# Design review: a nanobody against a NIPSNAP domain-containing protein

The target is a NIPSNAP domain-containing protein, and the sequence used here may be a single domain of it.

Target sequence: MLVEQRTYWLKPGSVSTFLSLYEAEGLAIQAGALGRLLGYYFSETGDLNRVIQLWGFDSFEDRTRRKAILSGNPQWKSFVGRAGSMIERQSTELLTPAPFSPVS

Starting nanobody (VHH): EVQLLESGGGEVQPGGSLRLSCAASGFTLSSNVISWYRQAPGKQREWVSTILKSGSALYAESVKGRFTISRDNAKNTLYLQMSSLRAEDTAVYYCAKSRGSIIVFLPSDMDYWGQGTLVTVKP

Predicted starting complex, target first:
């Protein structure tokens, strides 16, 4: 399994607003397309105003296919249009689970 | 022992309505993330709807606006109210439990499944 970690750095003070909008309008679309949400977090310390997401995929090809389904979804594009102004920076990392990971 | 028992399936005309029930035992519904899945003949199981611990509801795009998931904590029972039914909704409907988080899993990631209840929308 591959794990994708996505990190958003949100505008100060927008974490609650972003999470509420995501739960209402984005979560079902993204999870339905990508298939496996492993965790969804916001920062308590360090670089504040971060949202950190973990997504699981069977392979690089599976990730490519599912990402294409997501990016082609009009309701997802609409959500991104409303939510994108709160995101100041983003990054993504692909990770391999260790053999003892709860999810591998 | 965790058990999930679906009921309320049957035959219905296009545009009709049905309410499915999933009686849960061995765990508390309000402390868990519970989902409805369906499997049409010759197809893989597909996700339909999830109710989160918070009570918030998530829906697949194909059923959004037509189906409503809910739960009755006193009866430890999950519901799926289906309306505006179409031929493509014909399937065996399952409730499924994952381990206590808001993670939406593929069917292969669910820990427990019910036996299923058949919904047939006549052509």
């Amino acid at each position: 399994m591959l794990v994708e970690q996505r990190t958003y750095w949100l505008k100060p003070g927008s974490v609650s607003t972003f999470l509420s909008l995501y739960e209402a309008e984005g979560l079902a679309i993204q999870a339905g397309a990508l298939g496996r949400l492993l965790g969804y977090y916001f920062s308590e310390t360090g670089d504040l105003n971060r949202v950190i997401q973990l997504w699981g995929f069977d392979s690089f090809e599976d990730r490519t296919r599912r990402k294409a389904i997501l990016s082609g979804n009009p309701q997802w594009k609409s959500f991104v249009g409303r939510a994108g102004s709160m995101i100041e920076r983003q990054s993504t990392e692909l990770l391999t689970p260790a053999p003892f990971s709860p999810v591998s | 022992e965790v058990q999930l028992l679906e009921s309320g399936g049957g035959e219905v005309q296009p545009g009709g309505s049905l309410r499915l029930s999933c009686a849960a035992s061995g765990f508390t519904l309000s402390s868990n993330v519970i989902s409805w899945y369906r499997q049409a003949p010759g197809k893989q199981r597909e996700w339909v709807s999830t109710i989160l611990k918070s009570g918030s509801a998530l829906y697949a795009e194909s059923v959004k606006g037509r189906f409503t998931i809910s739960r009755d904590n006193a009866k430890n029972t999950l519901y799926l109210q289906m309306s505006s039914l179409r031929a493509e909704d014909t399937a065996v409907y399952y409730c499924a439990k994952s381990r206590g988080s808001i993670i939406v899993f593929l069917p292969s990631d669910m820990d427990y499944w019910g036996q299923g209840t058949l919904v047939t929308v006549k052509p």

The site on the target centres on a helix bearing Glu23, Leu27, Ala28, Ala31 and Gly32, which leads through a loop at Gly35 into a strand bearing Arg36, Leu37 and Leu38. Target Arg66, Asn73, Gln75 and Val103 complete it. Numbering is sequential along each chain and follows no antibody scheme.

Every structure and effect on binding here is a computational prediction, not a measurement. Each trial is compared with the current lead, initially the starting design, which has no reliable placement on the target.

## Trial 1: D109W

If D109W is introduced, the predicted verdict for binding is impairment. The substitution replaces a small acidic side chain in the binder's CDR3 with a bulky aromatic one. Neither design has a dependable pose, so contacts cannot explain the loss, and Asp109 stays.

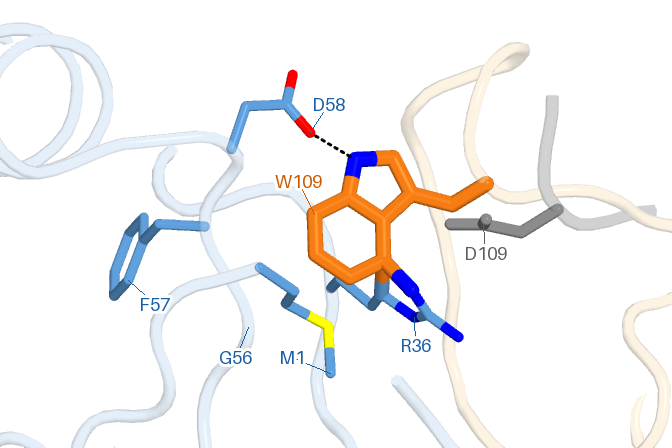
D109W near target Met1, Arg36 and Phe57, with the old side chain in gray, the new one in orange and target residues in blue. In every panel, a dashed line is a polar contact in that particular model; the description keeps to bonds found in a majority of the models.

## Trial 2: L58V

When L58V is modeled, the complex is destabilized. Valine keeps this CDR2 position hydrophobic but is shorter and branches closer to the backbone. Lost reach could matter, though neither design is placed well enough to show it. The binder keeps Leu58.

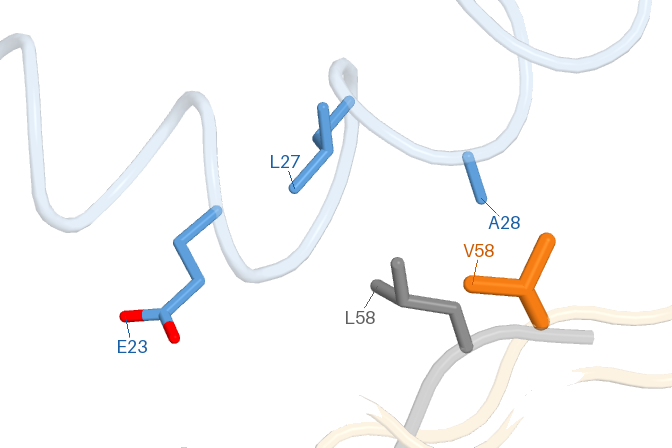
L58V beside target Glu23, Leu27 and Ala28.

## Trial 3: I102V

The I102V variant's predicted affinity is roughly maintained. Trimming a carbon from this CDR3 side chain leaves the binder's position as uncertain as before, and the substitution is not adopted.

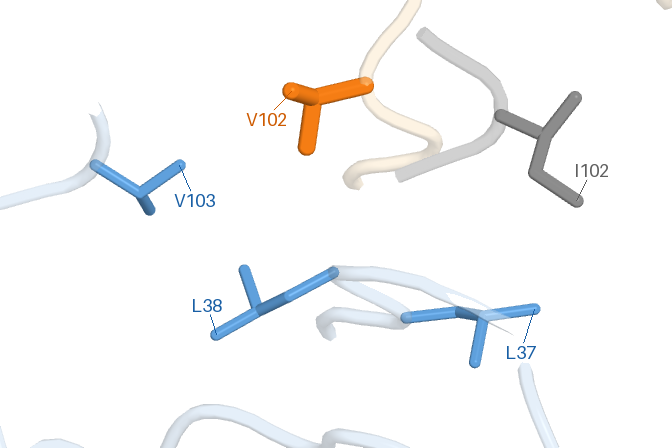
I102V near target Leu37, Leu38 and Val103, with the old binder laid onto the new pose.

## Trial 4: S54T+Y59F

If S54T+Y59F is introduced into the binder, binding is expected to stay about the same. Both CDR2 substitutions are conservative, adding a methyl group at 54 and removing a hydroxyl at 59. The pose remains unresolved, and the starting design is still the current lead.

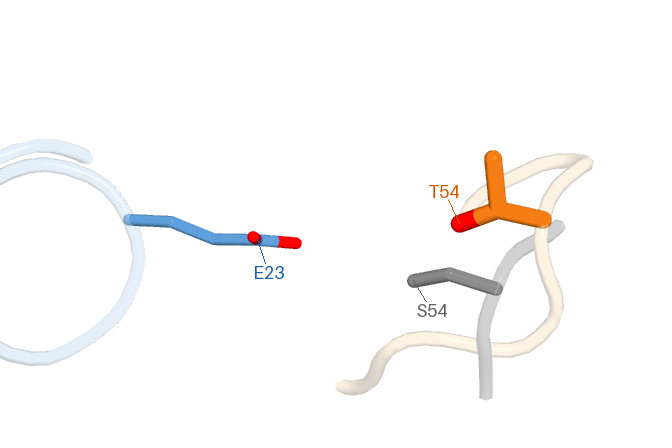
S54T shown with target Glu23.

## Trial 5: D109S

With D109S, the computed verdict is essentially no change. This variant does settle into a defined pose, with its CDR3 serine resting against target Arg36. A small neutral residue seems tolerable here in the starting background, but it offers no clear advantage and is not carried forward.

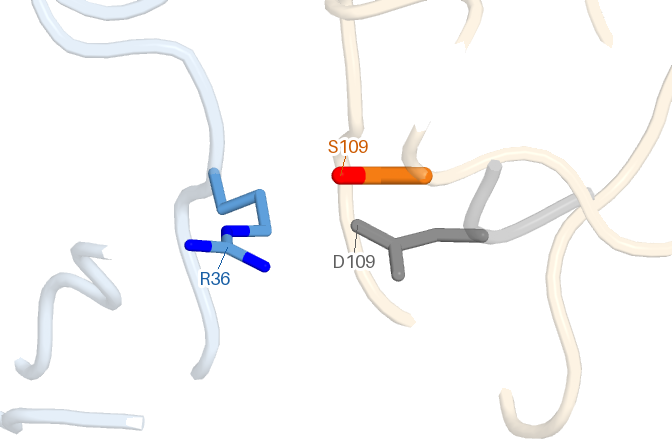
D109S beside target Arg36.

## Trial 6: I102F

When I102F is modeled, the complex is stabilized. The isoleucine design has no trustworthy placement, whereas the new CDR3 phenylalanine lies against target Leu38 and Val103. Its ring plausibly covers this hydrophobic patch more fully than isoleucine or valine can, helping to locate the loop. The variant becomes the current lead.

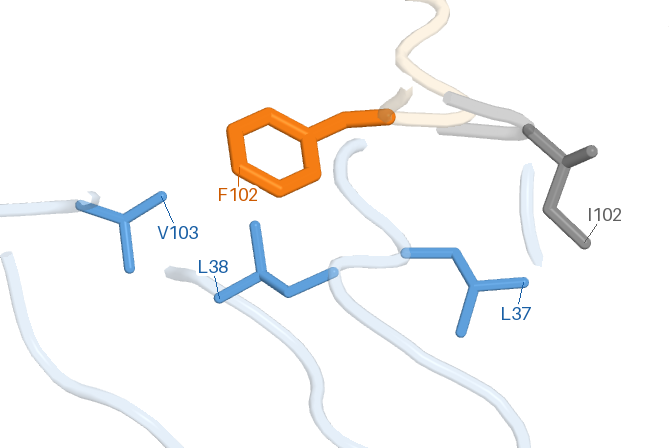
I102F with target Leu37, Leu38 and Val103, the old binder superimposed on the new pose.

## Trial 7: I103T+D109E

The I103T+D109E variant's predicted affinity decreases. In the current lead's CDR3, Ile103 packs against target Leu37 and pairs with it through a backbone hydrogen bond, while Asp109 touches target Arg36 and forms a salt bridge with it. The variant has no clear pose.

Threonine offers less hydrophobic surface, and glutamate holds its charge farther from the backbone. Either could be responsible, and neither is kept.

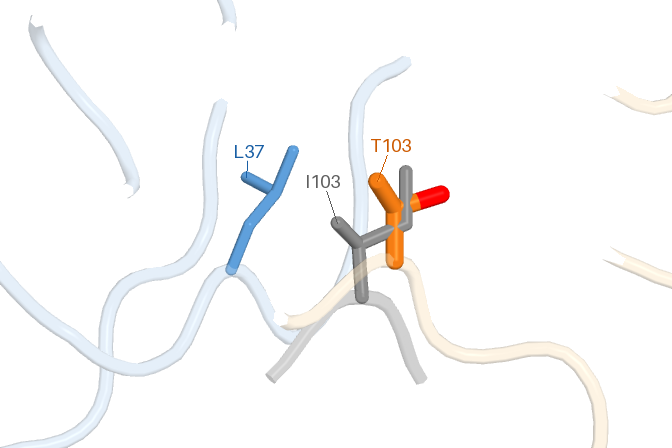
I103T beside target Leu37.

## Trial 8: L52Y

If L52Y is introduced into the binder, binding is predicted to weaken sharply. Leu52 in CDR2 only grazes target Leu27, yet with tyrosine the binder no longer docks convincingly. Such a light contact does not explain so large a loss. The ring may not fit, or leucine may support the binder's own loops. Leu52 stays.

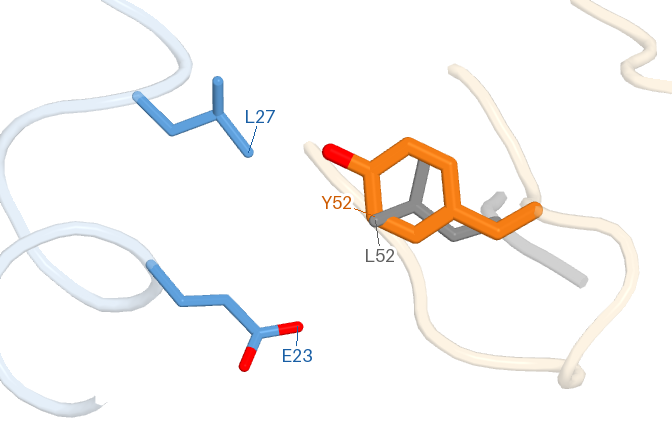
L52Y near target Glu23 and Leu27.

## Trial 9: L52D+S56N

For L52D+S56N, the predicted verdict is severe impairment. In the current lead's CDR2, Leu52 brushes target Leu27 and Ser56 hydrogen bonds to target Glu23. After the substitutions, the placement is unreliable.

Aspartate could be repelled by target Glu23 or, like tyrosine, fail to fill leucine's structural role. Asparagine may not reproduce serine's hydrogen bond geometry. The effects cannot be separated, and both substitutions are dropped.

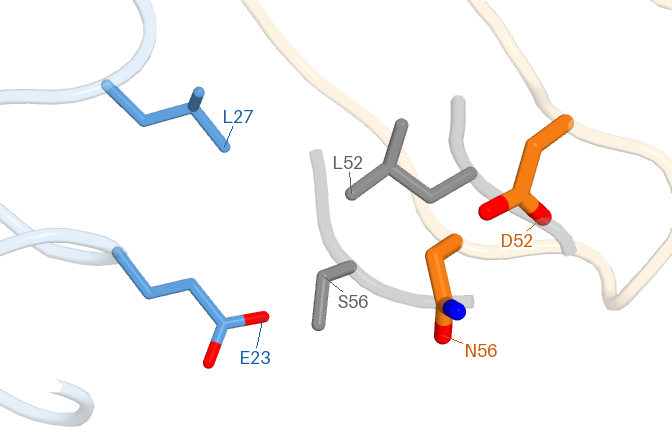
L52D+S56N with target Glu23 and Leu27.

## Trial 10: V104L

When V104L is modeled, the complex is largely unaffected. Valine and leucine at this CDR3 position both lie against target Arg36, so the extra carbon finds no new partner. The current lead keeps Val104.

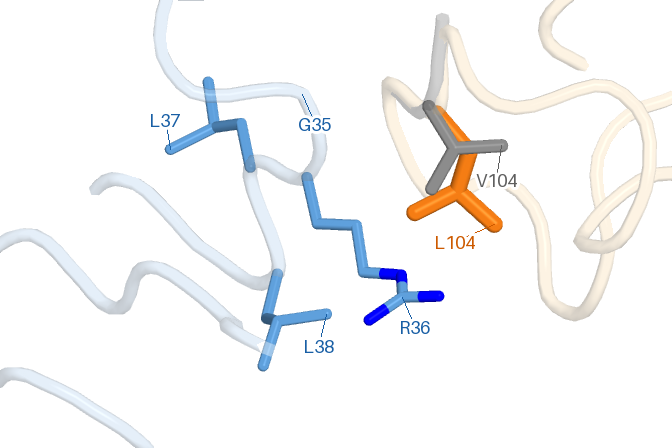
V104L alongside target Gly35, Arg36, Leu37 and Leu38.

## Trial 11: F105N

The F105N variant's computed affinity decreases. Phe105 in CDR3 covers target Ala31 and Gly32, and its backbone hydrogen bonds to that of target Gly35. With asparagine, the pose becomes uncertain. Alanine and glycine offer no side-chain partner for an amide, so this surface probably prefers a nonpolar residue. The substitution is set aside.

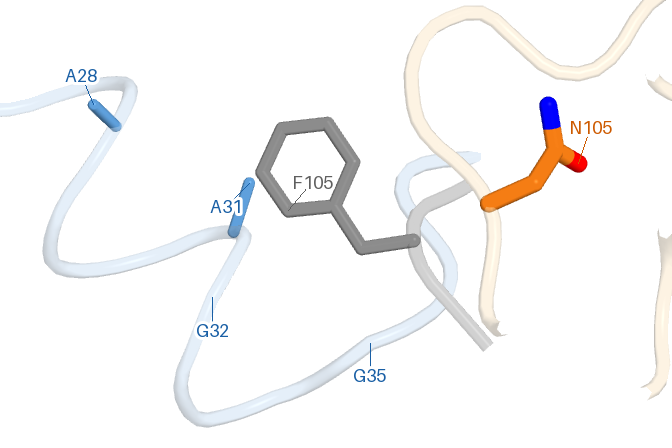
F105N near target Ala28, Ala31, Gly32 and Gly35.

## Trial 12: Y59L+F105L

If Y59L+F105L is introduced into the binder, binding is expected to improve. Position 59 in CDR2 makes only glancing contact with target Ala28, before and after. In CDR3, Leu105 retains the packing against target Ala31 and the backbone bond to target Gly35, but gives up phenylalanine's contact with target Gly32.

These contacts do not account for the gain, and neither substitution can be credited alone. Both enter the current lead.

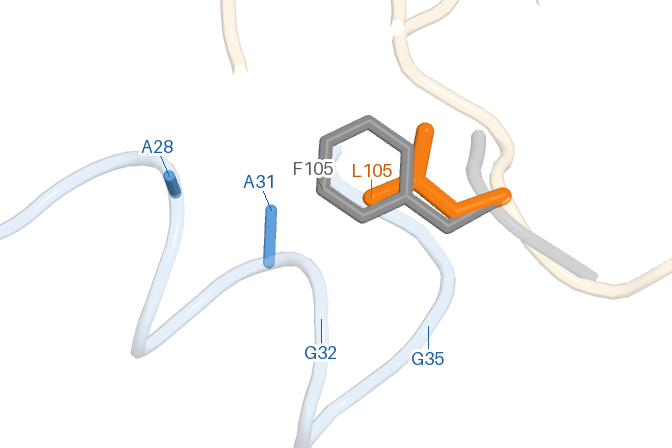
F105L with target Ala28, Ala31, Gly32 and Gly35.

## Trial 13: V104L

The V104L variant's predicted affinity increases greatly in this background. Position 104 still rests on target Arg36, but elsewhere the binder's framework Glu61 gains a hydrogen bond to target Asn73.

The same substitution is neutral in trial 10, and the backgrounds differ only by Y59L+F105L. One reading is that those residues let leucine shift the seating of the whole binder, bringing the framework within reach of the target. Leu104 is carried forward.

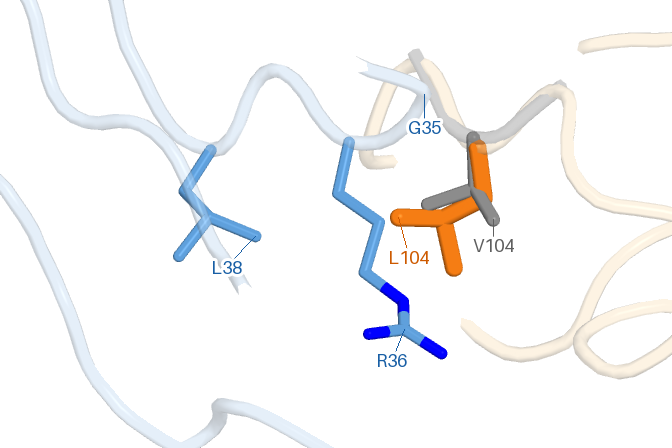
V104L beside target Gly35, Arg36 and Leu38.

## Trial 14: I103N

If I103N is introduced, the computed verdict for binding is a large impairment. Binder Ile103 meets target Leu37 through both side-chain packing and a backbone hydrogen bond, while the asparagine variant cannot be placed with confidence. Asparagine could in principle make the same backbone bond, which suggests that hydrophobic packing holds this segment in position. That would also fit the loss in trial 7, which includes threonine here. The binder keeps Ile103.

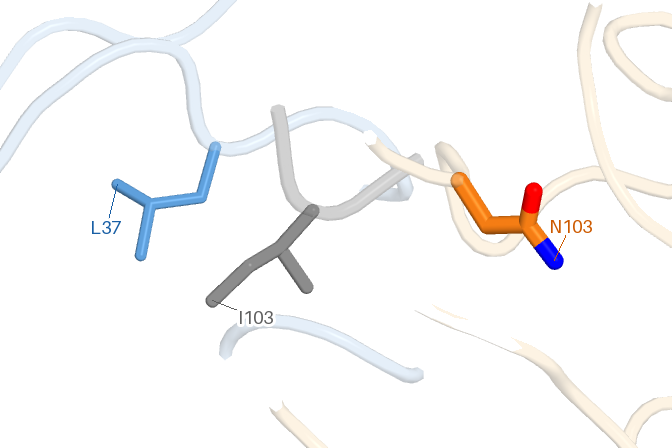
I103N beside target Leu37, with the variant laid onto the earlier design's pose.

## Trial 15: I103L

When I103L is modeled, the complex is about as stable as before. Leucine preserves both the packing and the backbone bond with target Leu37. Hydrophobic character thus appears to matter more here than where the side chain branches. The current lead is unchanged.

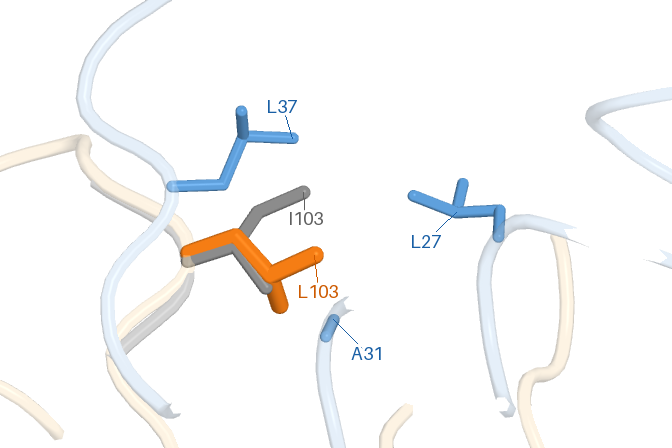
I103L with target Leu27, Ala31 and Leu37.

## Trial 16: L58E

The L58E variant's predicted affinity falls steeply. Leu58 in CDR2 sits against target Leu27 and Ala28. Glutamate still touches the former and hydrogen bonds to the backbone of the latter, but it brings a negative charge close to target Glu23. Repulsion and the cost of stripping water from a carboxylate probably outweigh the new bond. Leu58 is retained.

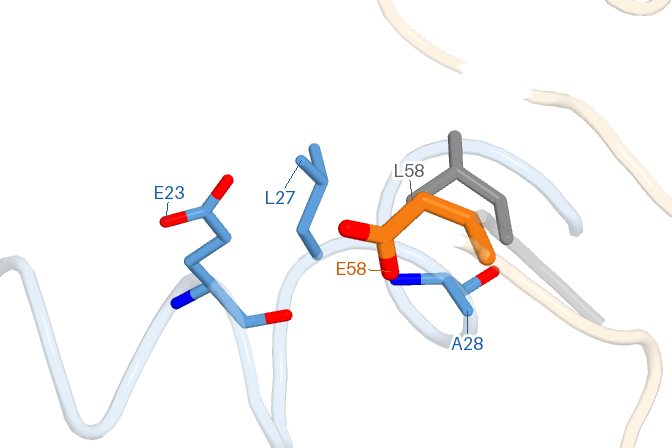
L58E near target Glu23, Leu27 and Ala28.

## Trial 17: L105I

If L105I is introduced into the binder, binding is predicted to improve. Isoleucine keeps the backbone bond to target Gly35 and extends the packing from target Ala31 to Gly32 and Gly35 as well. Branching near the backbone may suit this shallow surface, where glycines allow a close approach. Ile105 joins the current lead.

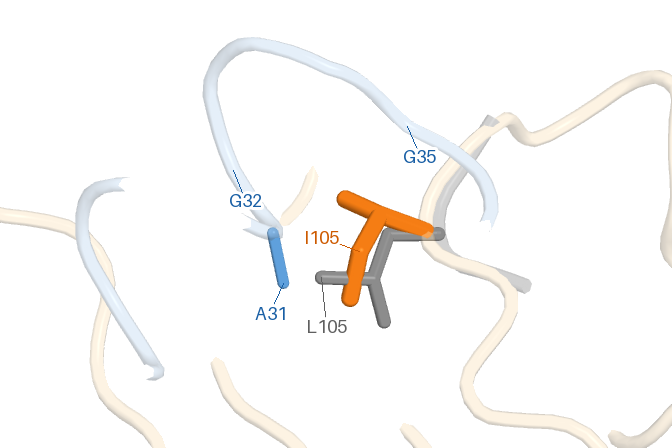
L105I against target Ala31, Gly32 and Gly35.

## Trial 18: L104Y

With L104Y, the predicted verdict is impairment. Tyrosine keeps leucine's contact with target Arg36 and also reaches target Leu38, so lost contacts do not explain the result. The larger ring might disturb the seating of CDR3 or crowd binder Phe102, which also uses target Leu38. Leu104 stays.

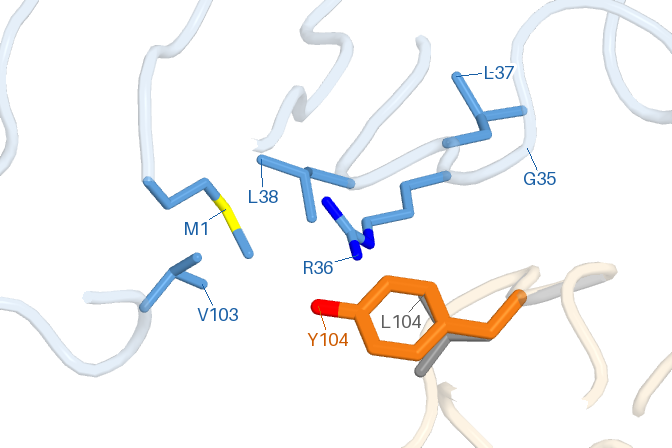
L104Y among target residues including Arg36, Leu38 and Val103.

## The best design

The best design overall comes from trial 17. It carries Y59L+I102F+V104L+F105I relative to the start, is predicted to bind far better, and has a confidently modeled interface.

Final sequence: EVQLLESGGGEVQPGGSLRLSCAASGFTLSSNVISWYRQAPGKQREWVSTILKSGSALLAESVKGRFTISRDNAKNTLYLQMSSLRAEDTAVYYCAKSRGSFILILPSDMDYWGQGTLVTVKP

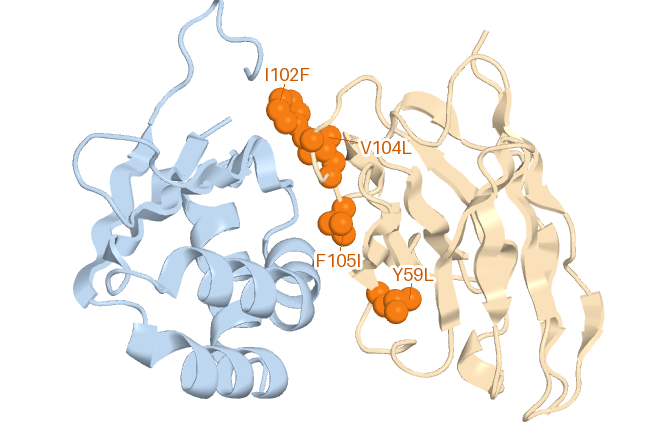
The whole final complex, with the target in pale blue, the binder in pale orange and side chains that differ from the start as orange spheres.

## What this target wants from a binder

The predictions favor a hydrophobic CDR3 segment whose backbone, at binder positions 103 and 105, hydrogen bonds to target Leu37 and Gly35. They prefer phenylalanine at 102 against target Leu38 and Val103, isoleucine or leucine at 103 against target Leu37, and isoleucine at 105 over target Ala31, Gly32 and Gly35. Leucine is favored at 104, against target Arg36, although its benefit appears only after Y59L+F105L. A neutral substitution can therefore merit another trial once the background changes.

Binder Leu106, never varied, extends this surface to target Gly35, Arg36 and Arg66. Binder Asp109 adds a salt bridge to target Arg36, though serine's neutral result in the starting design leaves the need for that charge open.

At the target helix, the predictions favor keeping binder Leu52 and Leu58. Binder Ser56 hydrogen bonds to target Glu23, framework Trp47 rests on target Gly32, and framework Glu61 meets target Asn73 and Gln75, but none of these three is tested alone.

The substitutions to avoid, as modeled, are polar residues at binder 103 and 105, an acid or a shorter side chain at 58, and bulky aromatics at 52, 104 and 109. Across the centre of this site, the predictions favor nonpolar side chains sized to each patch, and an added contact or hydrogen bond does not by itself signal a gain.